The target is a protein from Bacillota, annotated as an immunoglobulin.

Target sequence: MKLTKYEQETIINFNNDEQEASIYTASPQMMRKLDALAAAYPEHYRVVGQTEVSKTYSCEKHLINLRKPRKQNEEHSQWARQRMQKMNRHKNAGNL

Starting binder: NQEREKAVRQMRKIFNSVIQRLMRHPGNERVKELIIAELQQFAENTSHPGMREALQKMIELAKSGKAEIEEFEEVYEEFLAQQ

Every structure and every effect on binding described here comes from computation, not from experiment.

The p.Arg24Lys substitution seems to do nothing to predicted binding. In the binder's first helix, Arg24 packs against the target's Tyr6 and forms a salt bridge with its Glu9. Lysine keeps both interactions, which suggests that either long, positive side chain will serve. The starting design remains the parent, the design on which the next candidate is built.

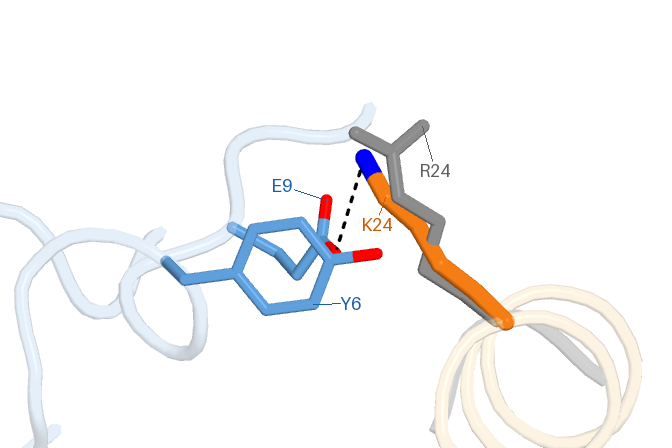
Close-up of p.Arg24Lys, with the old side chain in gray, the new one in orange and the target's Tyr6 and Glu9 in blue. Dashes in these pictures mark polar contacts in a single prediction; some don't hold up in repeat predictions, and the text doesn't count them.

The p.His25Thr candidate shows greatly reduced predicted binding. His25, in the loop after the binder's first helix, rests against the target's Tyr6, Glu7 and Glu9 and hydrogen-bonds to Glu9. With threonine, the complex cannot be modelled reliably. A short, branched side chain probably cannot span the same residues.

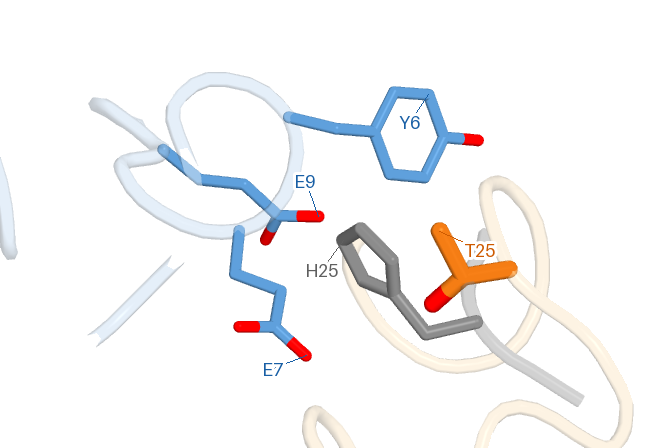
Position 25 in p.His25Thr, beside the target's Tyr6, Glu7 and Glu9.

With p.His25Arg, the design is likely a far poorer binder than the parent. A positive charge might seem to suit the target's two glutamates, yet no dependable binding arrangement emerges. Since both a shorter and a longer replacement fare badly, the shape and hydrogen bonding of histidine's ring may be what counts.

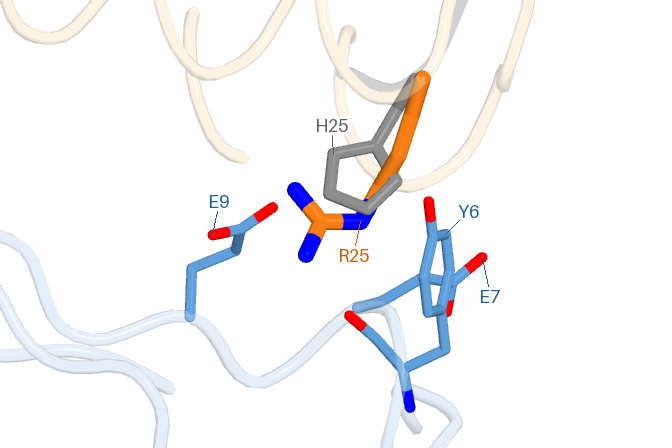
The p.His25Arg variant laid onto the parent's pose, with the target's Tyr6, Glu7 and Glu9.

Against the parent, p.Phe42Ile loses heavily on predicted affinity. Phe42, in the binder's second helix, only grazes the target's Val48, Gly49 and Thr56, so its contacts hardly explain why the variant has no reliable placement. The ring may help support the binder's own fold.

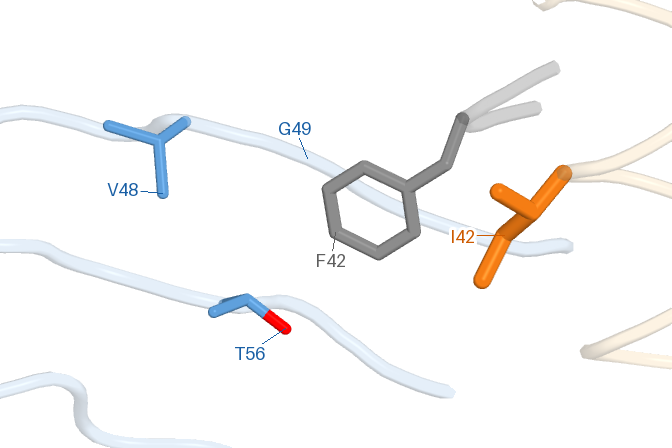
Close-up of p.Phe42Ile near the target's Val48, Gly49 and Thr56.

The p.Arg30Phe substitution seems to hurt predicted binding badly. Arg30, in the binder's second helix, forms a salt bridge with the target's Glu7. Phenylalanine has no charge to offer that glutamate, a plausible reason why the modelled complex becomes uncertain.

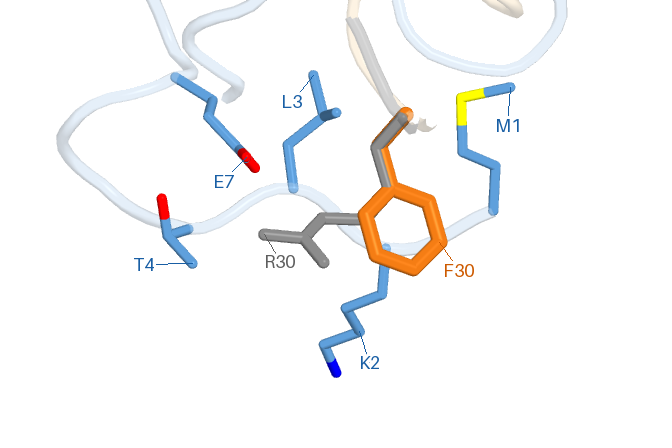
Position 30 in p.Arg30Phe, with the target's Met1 to Thr4 and Glu7.

The p.Ala37Ser candidate shows essentially unchanged predicted binding. Alanine and serine both pack against the target's Thr51 from the second helix. This spot appears to accept a small side chain with or without a hydroxyl, and the parent keeps its alanine.

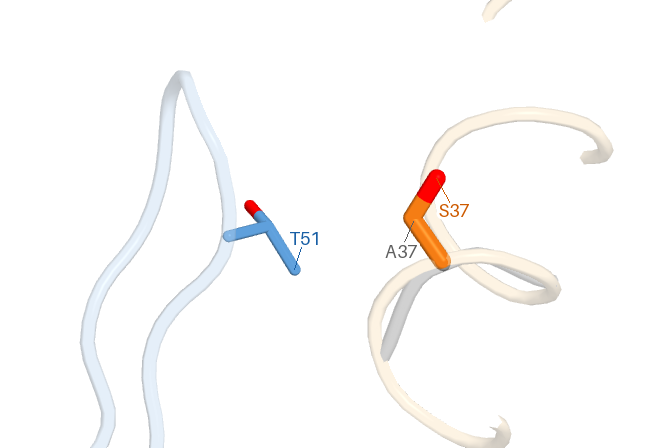
Close-up of p.Ala37Ser against the target's Thr51.

With p.Arg9Gln, the design is likely a better binder than the parent. Arg9, in the first helix, lies against the target's Glu18 without forming a salt bridge, and neutral glutamine preserves that packing. New contacts appear elsewhere: the binder's Lys13, Glu38 and Phe42 now pack against the target's Asn13, Tyr24 and Gly49, respectively. The gain may come from a subtle reseating of the binder. This candidate becomes the parent.

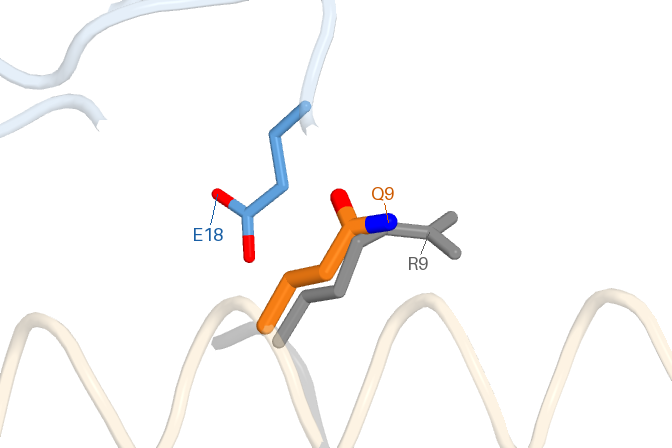
Close-up of p.Arg9Gln beside the target's Glu18.

Against the new parent, p.Gln41Asn wins on predicted affinity. Gln41, in the second helix, packs against the target's Gly49 and hydrogen-bonds to the backbone of its Gln50. Asparagine keeps the bond and shifts its packing to Gln50. Being one carbon shorter, it may hold that bond at less cost in flexibility. The substitution is carried forward.

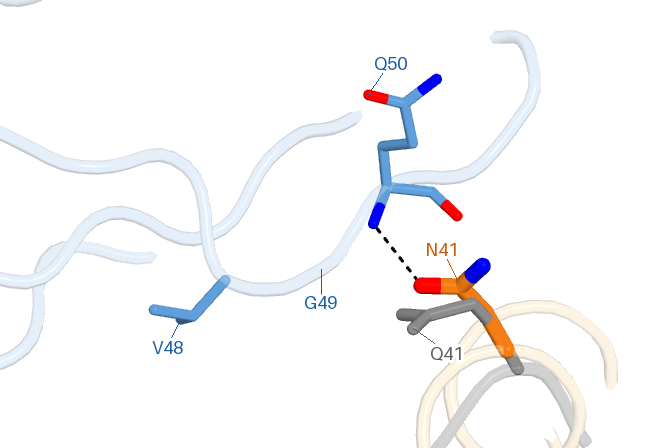
Position 41 in p.Gln41Asn, with the target's Val48, Gly49 and Gln50.

The p.Arg12His substitution seems to do serious harm to predicted binding. From the first helix, Arg12 forms a salt bridge with the target's Glu18. Histidine, shorter and mostly uncharged, gives this up and only brushes the target's Asn15. The lost bridge could contribute, but one substitution cannot separate that from a poor fit of the ring.

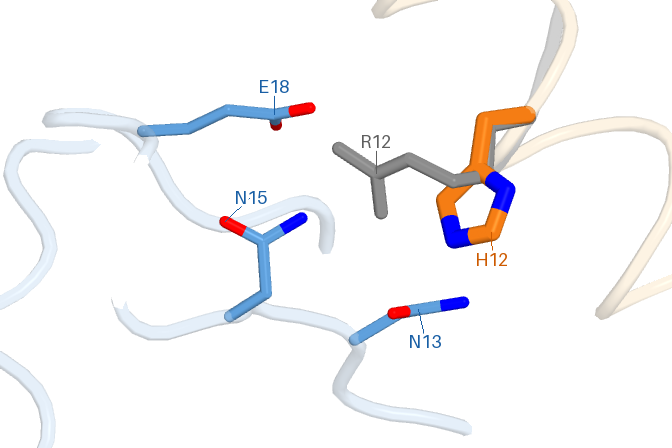
Close-up of p.Arg12His among the target's Asn13, Asn15 and Glu18.

The p.Arg30Phe candidate, this time built on the parent carrying Gln9 and Asn41, shows reduced predicted binding. The salt bridge to the target's Glu7 disappears, the ring makes only glancing contact with its Met1 and Leu3, and the binder's Glu33 leaves the target's Met1. The penalty is milder than before, but both backgrounds favor arginine.

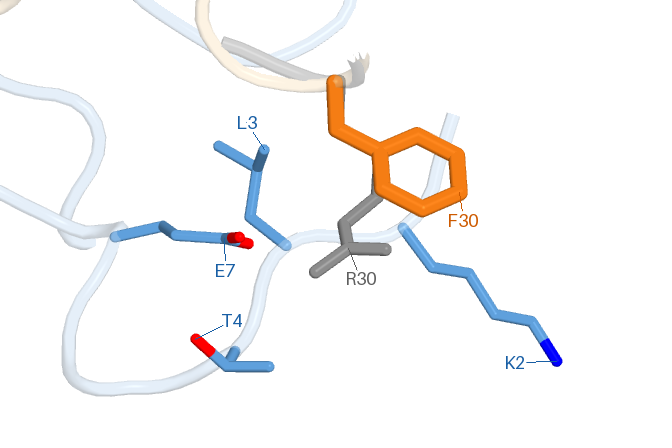
The p.Arg30Phe substitution on this parent, with the target's Lys2, Leu3, Thr4 and Glu7.

With p.Ser17Asn, the design is likely a better binder than the parent. Both side chains sit in the first helix, just at the edge of contact with the target's Ile11 and Tyr24, so the difference seems indirect. The binder's Arg21 gains a salt bridge to the target's Glu9, while its Glu38 gains a hydrogen bond to Tyr24 and packing against Thr51. Meanwhile the binder's Gln20, Glu33 and Ala37 lose their packing against the target's Ile11, Met1 and Thr51, respectively. The new interactions apparently outweigh those losses, and Asn17 joins the parent.

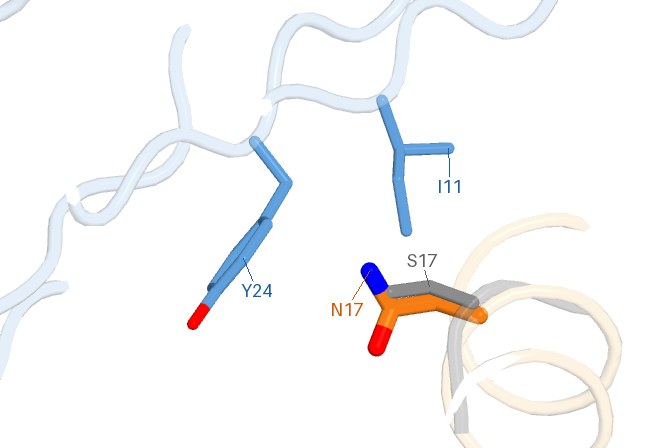
Close-up of p.Ser17Asn near the target's Ile11 and Tyr24.

Against this parent, p.Arg12Asn roughly ties on predicted affinity. Arg12 now hydrogen-bonds to the target's Asn13 as well as pairing with Glu18, whereas asparagine makes no lasting contact. Elsewhere, the binder's Arg24 gains a hydrogen bond to the target's Tyr6, and its Lys13 loses one to the backbone of Glu20. The salt bridge at position 12 thus looks dispensable here, so the histidine penalty may reflect the ring or the earlier parent. Arg12 stays.

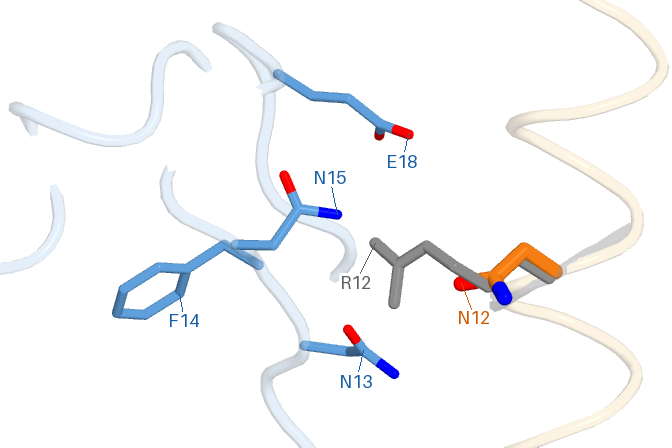
Position 12 in p.Arg12Asn, with the target's Asn13, Phe14, Asn15 and Glu18.

The p.Arg21Tyr substitution seems to weaken predicted binding sharply. Arg21, in the first helix, forms a salt bridge with the target's Glu9, packs against Ile11 and Tyr24, and hydrogen-bonds to Tyr24. Tyrosine keeps the Tyr24 contacts, touches Glu9 and bonds to the backbone of Glu7, but gives up the salt bridge and the Ile11 packing. Although the binder's Asn17 and Gln20 pick up contacts, its His25 loses packing against the target's Glu9, and its Leu34 leaves Met1 and Val53. The rigid, neutral ring appears to disturb more than its own site.

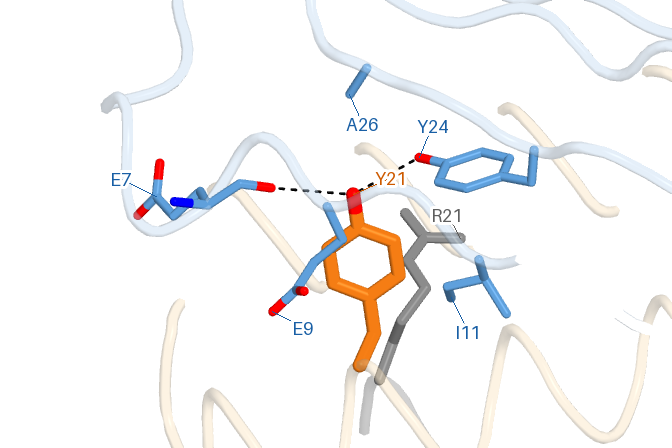
Close-up of p.Arg21Tyr with the target's Glu7, Glu9, Ile11, Tyr24 and Ala26.

The p.Arg21Phe candidate shows much weaker predicted binding. Phenylalanine packs against the target's Ile11 and Tyr24 but supplies neither the salt bridge nor the hydrogen bond. Despite new packing by the binder's Asn17, Gln20 and Ala37, its Leu34 loses the target's Met1, Leu3 and Val53. Both aromatic replacements remove the charge and loosen Leu34, and either effect could account for the drop.

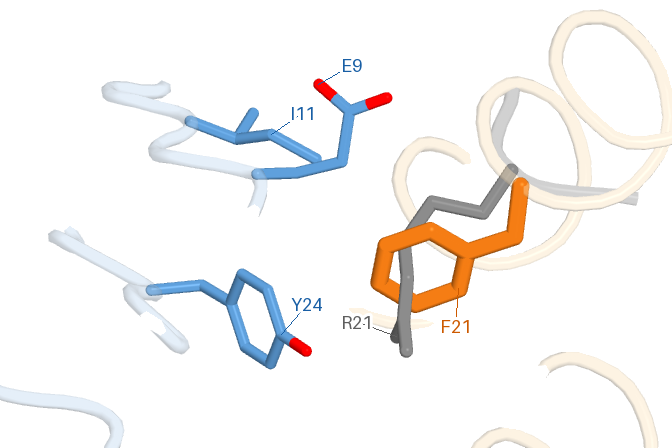
Position 21 in p.Arg21Phe, beside the target's Glu9, Ile11 and Tyr24.

With p.Leu34Trp, the design is likely a much poorer binder than the parent. From the second helix, Leu34 nestles into a largely nonpolar patch formed by the target's Met1, Leu3, Thr51 and Val53. The tryptophan variant yields no trustworthy model of the complex, probably because its double ring is too bulky for that space.

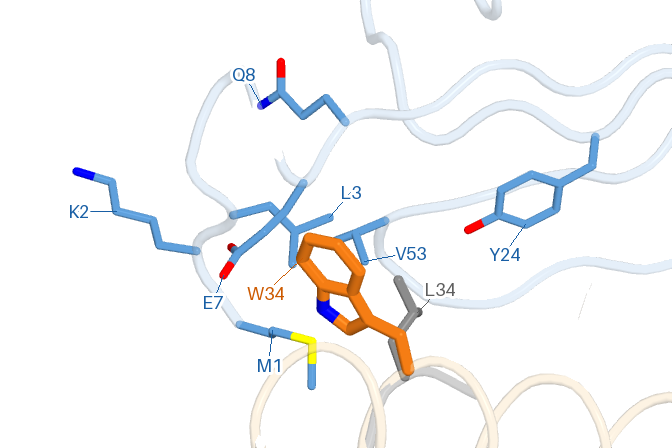
The p.Leu34Trp variant laid onto the parent's pose, with target residues including Met1, Leu3, Tyr24 and Val53.

Against the parent, p.Lys13Arg loses by a wide margin on predicted affinity. Lys13, in the first helix, packs against the target's Asn13 and Ser22, forms a salt bridge with Glu18 and hydrogen-bonds to the backbone of Glu20. Arginine keeps the charge, yet the binder can no longer be placed with confidence. Its broad, flat tip may not fit where lysine's compact amine does.

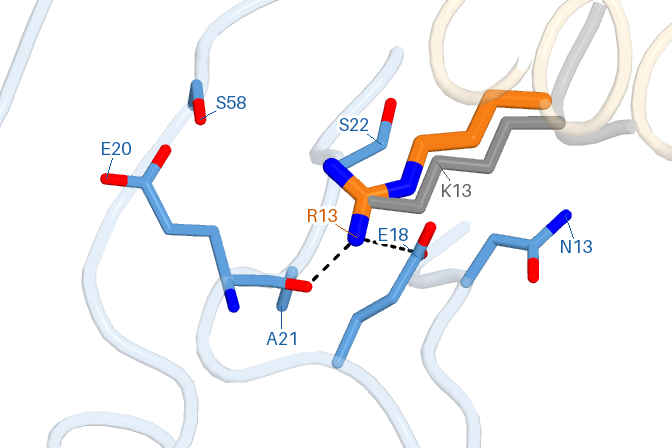
Close-up of p.Lys13Arg with the target's Asn13, Glu18, Glu20, Ala21 and Ser22.

The best design overall is p.Arg9Gln + p.Ser17Asn + p.Gln41Asn. It is predicted to bind far better than the starting design, and its interface is modelled with confidence.

Final binder: NQEREKAVQQMRKIFNNVIQRLMRHPGNERVKELIIAELQNFAENTSHPGMREALQKMIELAKSGKAEIEEFEEVYEEFLAQQ

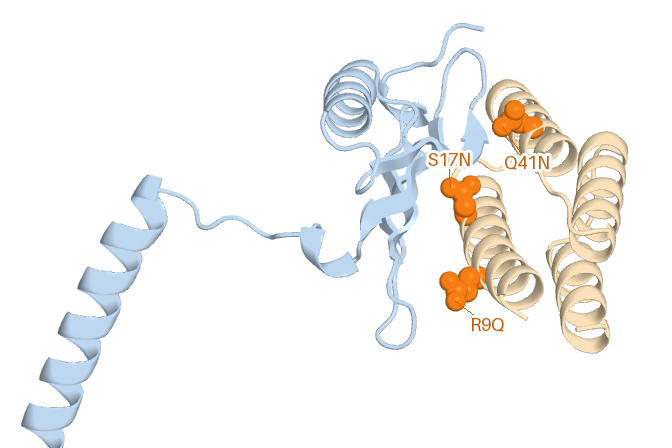
The whole final complex, with the target in pale blue, the binder in pale orange and the side chains that differ from the start as orange spheres.

For this target, the predictions favor a binder that meets exposed glutamates with well-fitted positive side chains: Lys13 for the target's Glu18, Arg21 for Glu9 and Arg30 for Glu7, with either arginine or lysine at position 24. They also favor His25 against the target's Tyr6, Glu7 and Glu9, a medium-sized hydrophobic Leu34 in the patch around Met1 and Val53, and Phe42 near Gly49 and Thr56. The binder's Glu38 adds hydrogen bonds to the target's Tyr24 and Ser54, though it is never varied itself.

Around these anchors, neutral amides do well: Gln9, Asn17 and, against the backbone of the target's Gln50, Asn41. Position 37 accepts alanine or serine, and position 12 tolerates asparagine. The predictions argue against aromatic rings at binder positions 21 and 30, tryptophan at 34, histidine at 12, isoleucine at 42, and threonine or arginine at 25. Even a swap that keeps the charge needs checking, since lysine and arginine look interchangeable at position 24 but not at 13.